Biochemist: The target is an HTH marR-type domain-containing protein: MTQPGIDVTRSVGLALKRTVATLRSVMDDVLRPLDLSVSQYACLEQLSQRPGLSAAALARHTFVTRQSAHTLLQGLEERGLLERSPAPPSGRALPLQLTPAGADLLRSASSAVAAVEAQMVSAVDAGRIDQLLADLDAFASALDQSVASGAGAQEELPQ

The starting nanobody, numbered sequentially along its chain, is: EVQLVESGGGLVQPGGSLRLSCAASGFTLSDYWLSWVRQAPGKGLEWIGVILSKRFTYYNPSLKSLVTISRDNSKNTLYLQMNSLRAEDTATYYCARHGPGFGDFYYGGMDIWGQGTTVTVSS

This is the structural model for those sequences.
């Protein structure tokens, strides 16, 4: 192990990058027969689970820019997978809902994604999955606390 | 005409191995999810597994160690390899194509079926 560089054989960050890249590649492959990208799947899934979702919230939950989210939504609407809500909610909520075809496609896509998830997690003992999830959350929180420890980031208070 | 035709069935001894083929015509296999399903005499349909992409297959957990699904895109053909066959593996074996918007691939959503090929495991 050397200072100042990272030992690539022991880097959690590189391991996460490889895992995410592999997961993305497999998901793109399994969704291709549905003519559906991972980002389009994520949009359908979020809209299905979160009534009243804003464009900003959708972009955050799907890890894309707001402009990309609007482009994805327009494409899904043009395919007949989304439609205008008959009585759109007030506020900043997106005026879109899944069509019956969109809901059916989402169910198919969710089955494929669940199969990919099941195969990935089968690589470790089922009793270790909760701890793995807790550790991944701890990694994210530690990095957020590092940013929050900087000047001006401490005004976020529990309410 | 869209068609699936299974072949490779027959009589095999317990402990033996067998590879079934499913030739597709009228469509490209790689554009669809494809399953193998079997039906033992007097029983209902039992889903064996699905190929979701060239690199990804998913199996009925009870059969996972006994079977391997693969495909050859250049021959537009799906395969089922079965090993360590037992008398209870005697069945008619079908390949099936999943249609668009079909929901849960475990138990439904198949729009095109082959005629089946019969495997008999007997001494």

Structural biologist: Every structure and binding outcome here is a computed prediction rather than a measurement.

Biochemist: What does Phe102Asp in the binder's CDR3 do?

Structural biologist: It is predicted to weaken binding. Phe102 hydrogen-bonds to target Ser108 through its backbone, and the aspartate variant cannot be placed reliably. That bond needs no particular side chain, so the added charge may be responsible.

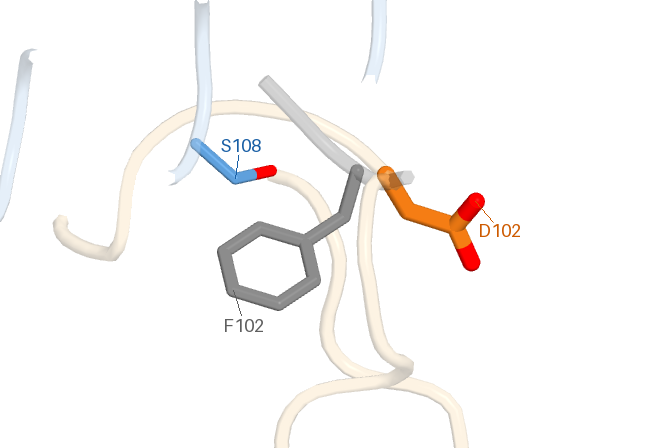
Phe102Asp near target Ser108, with the old side chain gray, the new one orange and the target blue. These views use one predicted model apiece and draw its polar contacts as dashes; some don't hold up in repeat predictions, and the text doesn't count them.

Biochemist: And Phe56Tyr in CDR2 with Asp104Tyr in CDR3?

Structural biologist: The pair is expected to hurt badly. Phe56 lies against target Val26, Val30, Ala115, Val116 and Gln119, while binder Asp104 only grazes target Ser111. The variant has no dependable pose, and this step alone cannot separate the substitutions.

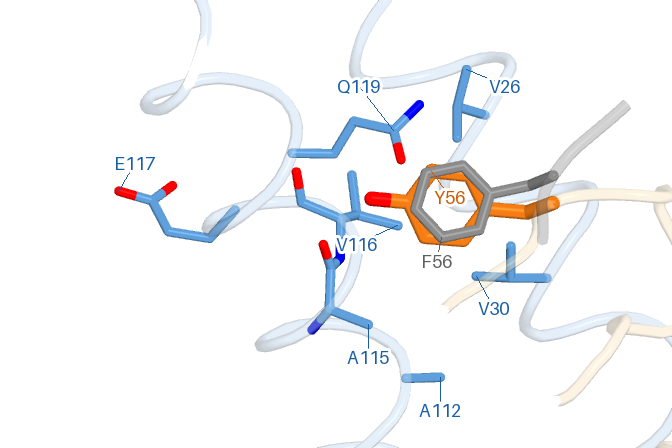
Phe56Tyr overlaid on the earlier pose, near target Val26, Val30, Ala115, Val116 and Gln119.

Biochemist: What about Phe56Trp?

Structural biologist: It is predicted to destabilize the complex greatly, leaving no clear binding position. Tryptophan is also aromatic, but its double ring may be too large for the valine-rich patch that accommodates phenylalanine.

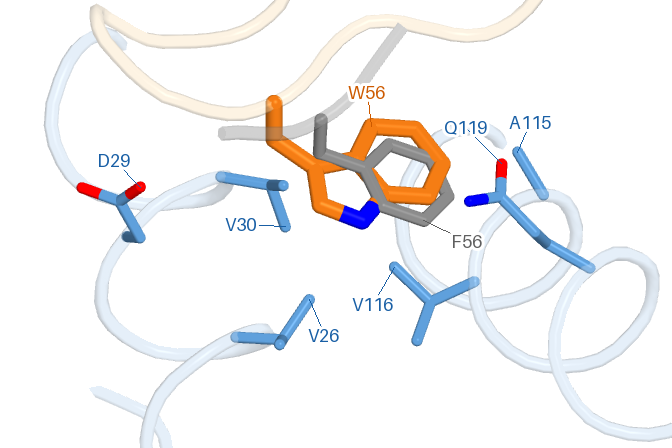
Phe56Trp among target Val26, Val30, Ala115, Val116 and Gln119.

Biochemist: How do Leu52His in CDR2 and Gly103Asn in CDR3 fare?

Structural biologist: They make a much poorer predicted binder, with an uncertain pose. Leu52 meets target Val30 and Ala112, and the Gly103 backbone bonds to target Ser108. Polar histidine may suit that nonpolar surface poorly, or asparagine may distort the loop.

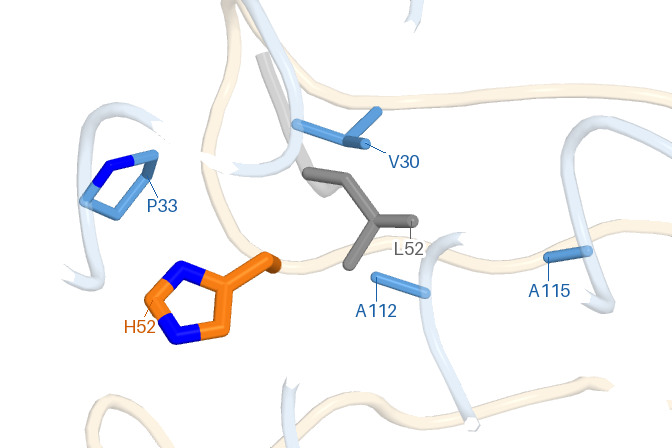
Leu52His near target Val30, Pro33, Ala112 and Ala115.

Biochemist: What does Phe56Tyr do alone?

Structural biologist: It is predicted to weaken binding sharply, again without a reliable pose, so it could account for the earlier pair's result. Tyrosine adds only a hydroxyl, which is probably costly to bury against the target's valines.

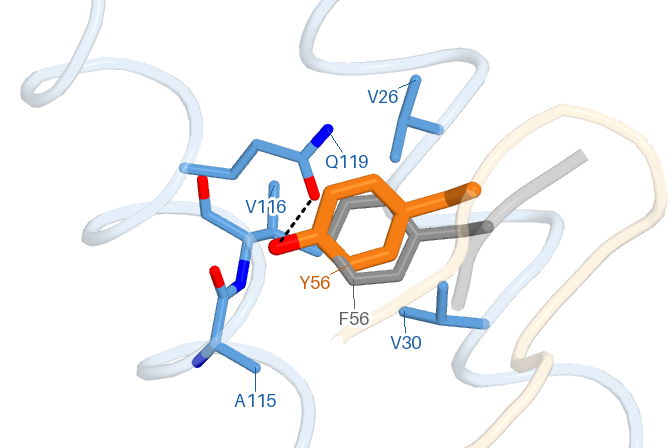
Phe56Tyr among target Val26, Val30, Ala115, Val116 and Gln119.

Biochemist: And Gly101Tyr with Gly103Pro, both in CDR3?

Structural biologist: This step is expected to hurt. Gly101 skims target Asp104, Leu105 and Ser108, and Gly103 bonds to that serine. The variant's placement is unresolved. Proline restricts the backbone and lacks an amide hydrogen, which could upset the loop, though neither substitution is isolated.

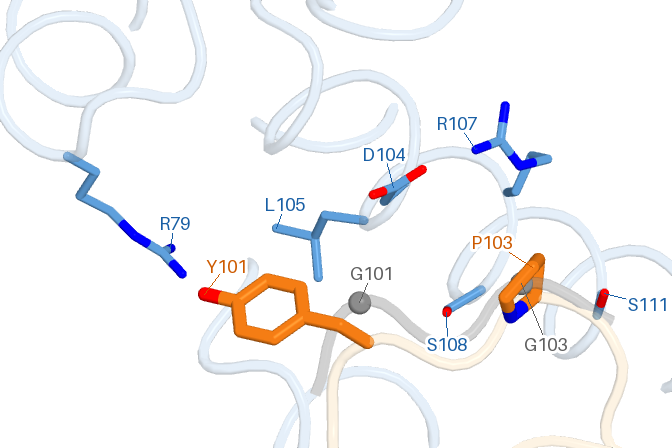
Gly103Pro and Gly101Tyr near target Asp104, Leu105, Arg107 and Ser108.

Biochemist: What about Phe102Gly with Asp104Ser in the same loop?

Structural biologist: Together they are predicted to strengthen binding, and this design becomes the current lead. Gly102 keeps the backbone bond to target Ser108, and Ser104 grazes target Ser111 as aspartate did. The contacts don't explain the gain; greater flexibility or less negative charge might.

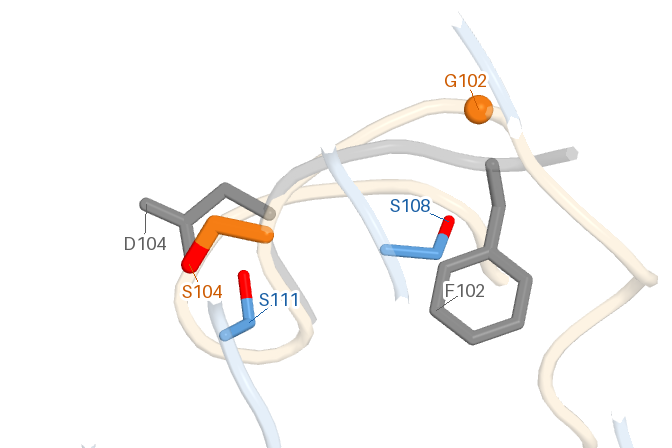
Phe102Gly and Asp104Ser beside target Ser108 and Ser111.

Biochemist: On that background, what do Arg55Gln in CDR2 and Phe105Tyr in CDR3 do?

Structural biologist: They are predicted to destabilize the complex severely. Arg55 hydrogen-bonds to target Ser25 and forms a salt bridge with Asp29, while Phe105 rests on target Ser111 and Ala115. No trustworthy pose emerges. Neutral glutamine cannot make a salt bridge, but the hydroxyl on Tyr105 could also contribute.

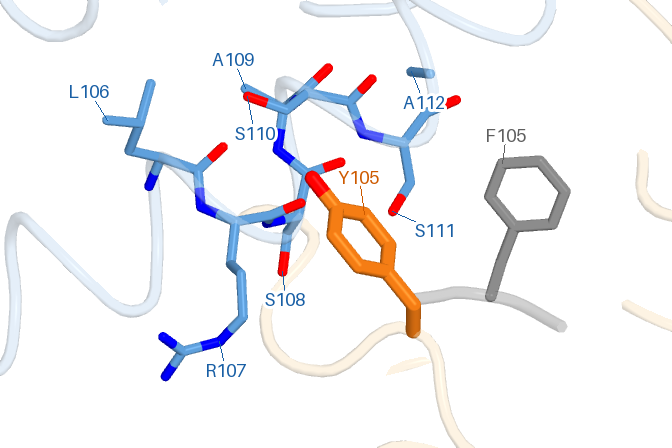
Phe105Tyr overlaid on the earlier pose, near target Ser108, Ser111 and Ala112.

Biochemist: How about Ser30Ile and Trp33Tyr in CDR1?

Structural biologist: The result is a poorer predicted binder. Ser30's backbone bond to target Arg32 gives way to a faint contact with Pro33. Tyr33 keeps tryptophan's hydrogen bond to the target Val30 backbone and its packing against Pro33, Leu34 and Ala112, adding packing on Val30 but losing Ser108. Binder Phe105 also loses target Ala115. Either substitution could be responsible.

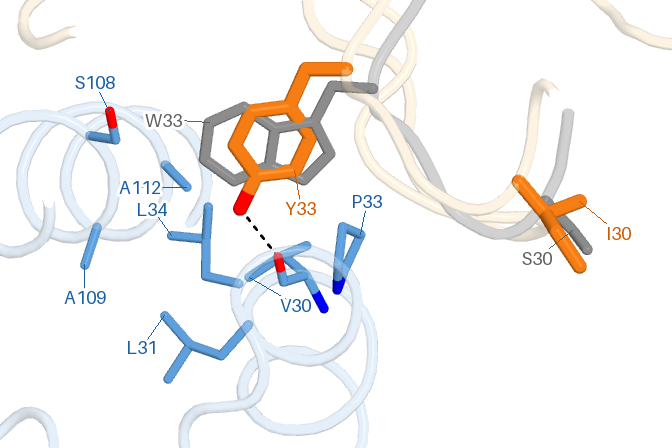
Trp33Tyr and Ser30Ile near target Val30, Pro33, Leu34, Ser108 and Ala112.

Biochemist: And Ser53Arg in CDR2 with Ser104Tyr in CDR3?

Structural biologist: They are expected to hurt greatly. Ser53 sits against target Asp29 and Val30, and Ser104 brushes target Ser111. Arginine might seem a natural partner for that aspartate, but the variant has no settled pose, perhaps because one or both larger side chains lack room.

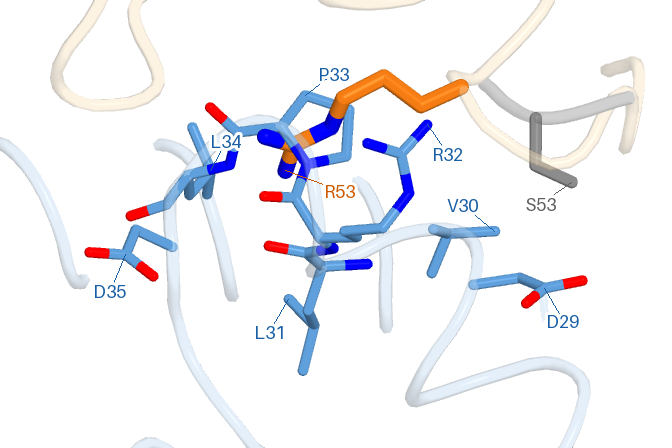
Ser53Arg overlaid on the earlier pose, near target Asp29, Val30, Arg32 and Pro33.

Biochemist: What happens with Gly101Tyr and Met110Leu in CDR3?

Structural biologist: They are predicted to stabilize the complex, and both join the current lead. Where glycine made only glancing contacts, Tyr101 packs against target Ala101, Asp104 and Leu105. A backbone bond to target Ser108 shifts from binder Gly102 to Pro100. Position 110 has no lasting target contact before or after. The new packing is a plausible cause, though leucine could act indirectly.

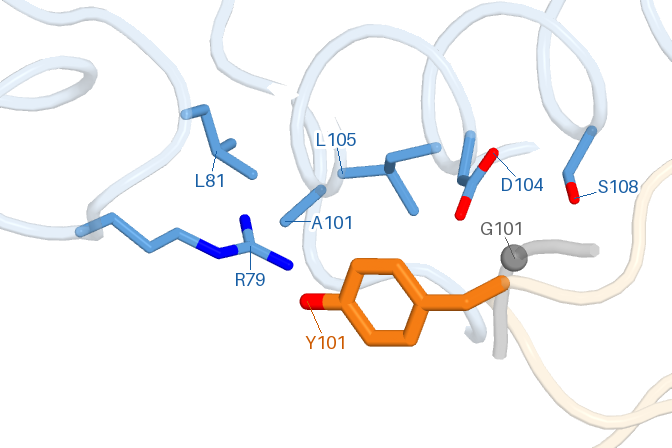
Gly101Tyr near target Ala101, Asp104, Leu105 and Ser108.

Biochemist: What about Tyr107Ile, also in CDR3?

Structural biologist: It is expected to help, and it is carried forward. Neither side chain consistently touches the target, so contacts offer no explanation. An effect on the loop's shape is possible.

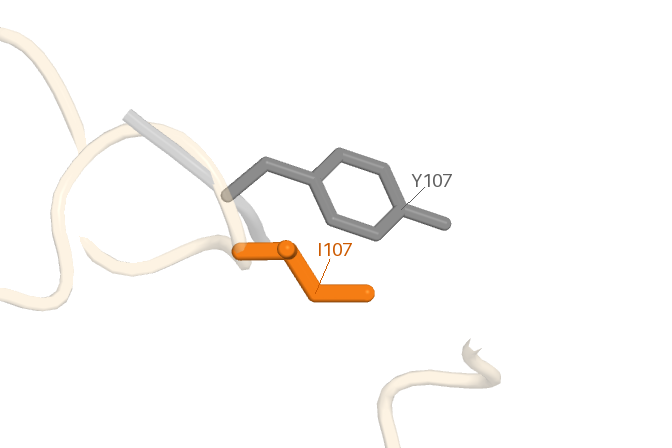
Tyr107Ile, with no target residue close enough to be drawn.

Biochemist: And Asp31Pro in CDR1 with Leu52Phe in CDR2?

Structural biologist: This gives a far poorer predicted binder that cannot be positioned with confidence. Asp31 only brushes target Pro33, whereas Leu52 fits against target Val30 and Ala112. Phenylalanine may crowd that spot, or proline may strain CDR1.

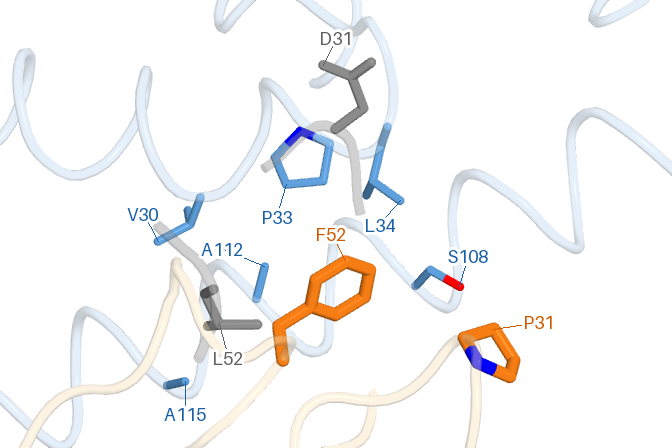
Leu52Phe and Asp31Pro near target Val30, Pro33, Leu34 and Ala112.

Biochemist: What does Gly103Glu do in CDR3?

Structural biologist: It is predicted to weaken binding greatly. The backbone bond to target Ser108 survives, and binder Gly102 even gains one to target Arg107, so lost contacts aren't the explanation. Glutamate may strain a turn suited to glycine or bring negative charge too near target Asp104.

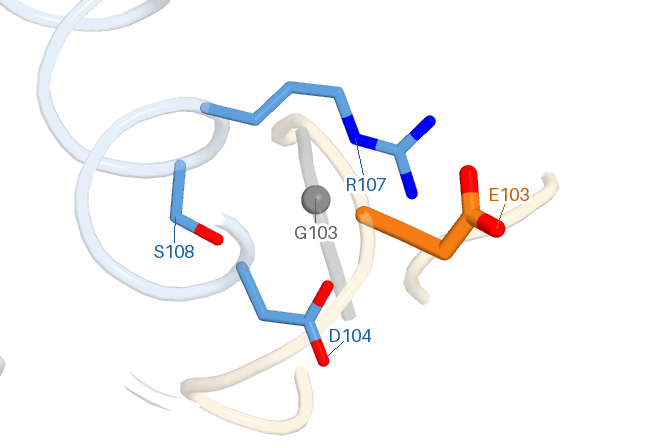
Gly103Glu beside target Asp104, Arg107 and Ser108.

Biochemist: And Phe105Ala, further along that loop?

Structural biologist: That is expected to hurt a great deal. In the current lead, Phe105 covers target Ser111, Ala112 and Ala115, whereas alanine reaches only Ser111. The ring probably buries a shallow helical surface that a methyl group cannot span.

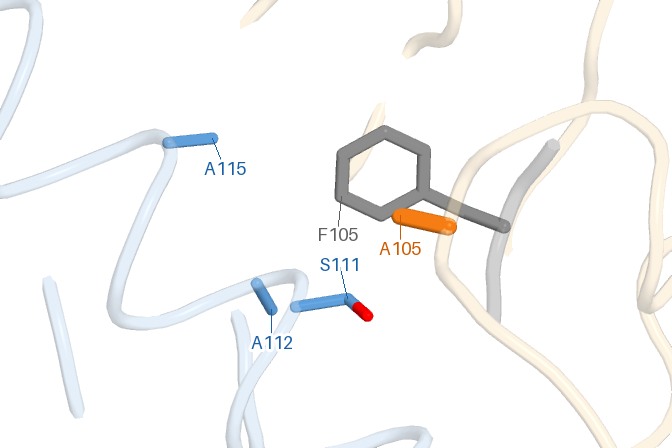
Phe105Ala beside target Ser111, Ala112 and Ala115.

Biochemist: How do Trp33Leu in CDR1 and Gly103Arg in CDR3 fare?

Structural biologist: They are predicted to destabilize the complex severely, and the pose becomes uncertain. Leucine can supply neither tryptophan's side-chain hydrogen bond nor its broad cover over target Pro33, Leu34, Ser108 and Ala112. Arginine adds bulk where glycine bonds to target Ser108. Both may matter.

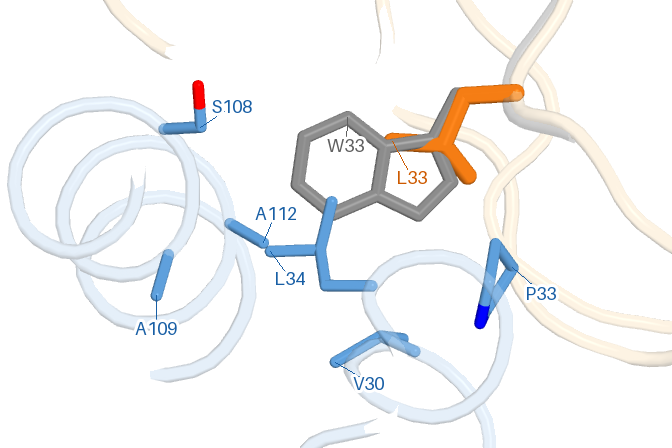
Trp33Leu overlaid on the earlier pose, near target Val30, Pro33, Leu34, Ser108 and Ala112.

Biochemist: What about Tyr58Lys in CDR2 with Tyr101Phe in CDR3?

Structural biologist: The pair is predicted to weaken binding sharply. Tyr58 leans on target Ala115, which lysine scarcely reaches. Phe101 keeps tyrosine's contacts with target Ala101 and Leu105 and also meets Asp104. That points toward position 58, although the lost hydroxyl at 101 cannot be excluded.

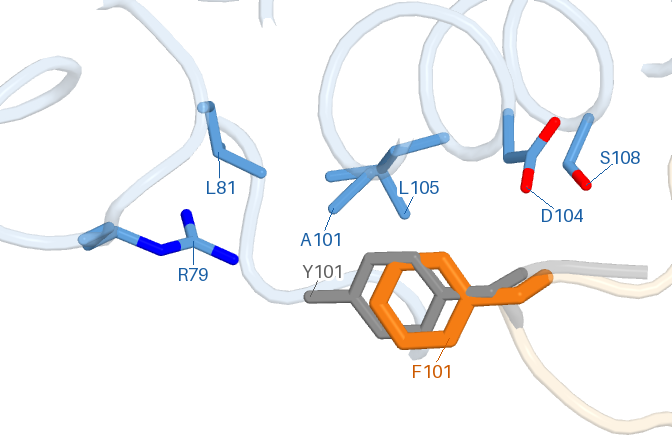
Tyr101Phe near target Arg79, Ala101, Asp104 and Leu105.

Biochemist: And Asp31Lys in CDR1?

Structural biologist: Predicted binding is essentially unchanged, so the current lead keeps Asp31. Either residue just grazes target Pro33, and tolerance of a charge reversal suggests a peripheral position.

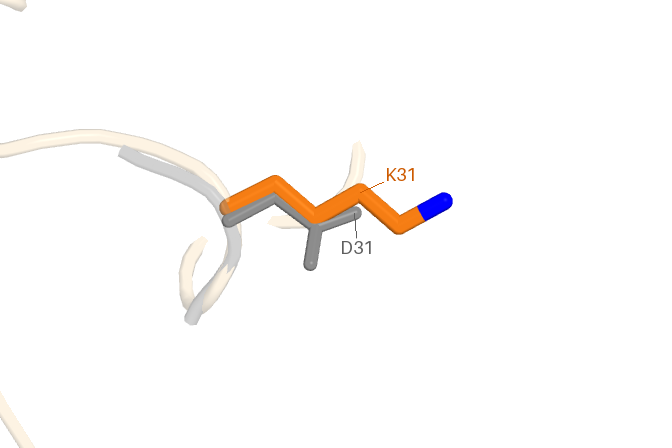
Asp31Lys, with no target residue close enough to be drawn.

Biochemist: Which design comes out best overall?

Structural biologist: The one carrying Gly101Tyr, Phe102Gly, Asp104Ser, Tyr107Ile and Met110Leu, all in CDR3. It is a far better predicted binder than the start, with a confidently modelled interface.

Its sequence is: EVQLVESGGGLVQPGGSLRLSCAASGFTLSDYWLSWVRQAPGKGLEWIGVILSKRFTYYNPSLKSLVTISRDNSKNTLYLQMNSLRAEDTATYYCARHGPYGGSFYIGGLDIWGQGTTVTVSS

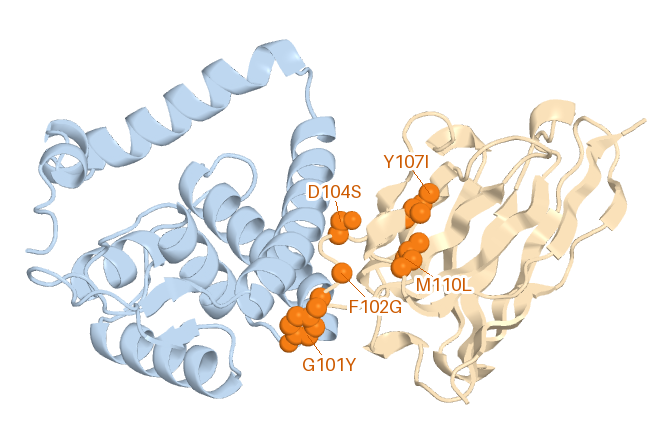
The final complex, with the target pale blue, the binder pale orange and side chains that differ from the start as orange spheres.

Biochemist: So what does this target want from a binder?

Structural biologist: The predictions favor close, largely nonpolar packing against its helices. On the binder, that means Trp33 over target Pro33 and Leu34, Leu52 against target Val30 and Ala112, Phe56 on the valine patch, and the rings of Tyr58 and Phe105 at target Ala115. A small Ser53 and a positive Arg55 complement target Asp29.

In CDR3, they favor Tyr101 against target Leu105, small uncharged residues at 102 through 104, and backbone bonds from Pro100 and Gly103 to target Ser108. Ile107 is expected to help indirectly.

They argue most directly against enlarging Phe56 or giving it a hydroxyl, shrinking Phe105, and placing acidic residues at binder positions 102 or 103. Replacing Trp33, Leu52, Ser53, Arg55 or Tyr58 also looks risky, though that evidence comes only from paired substitutions.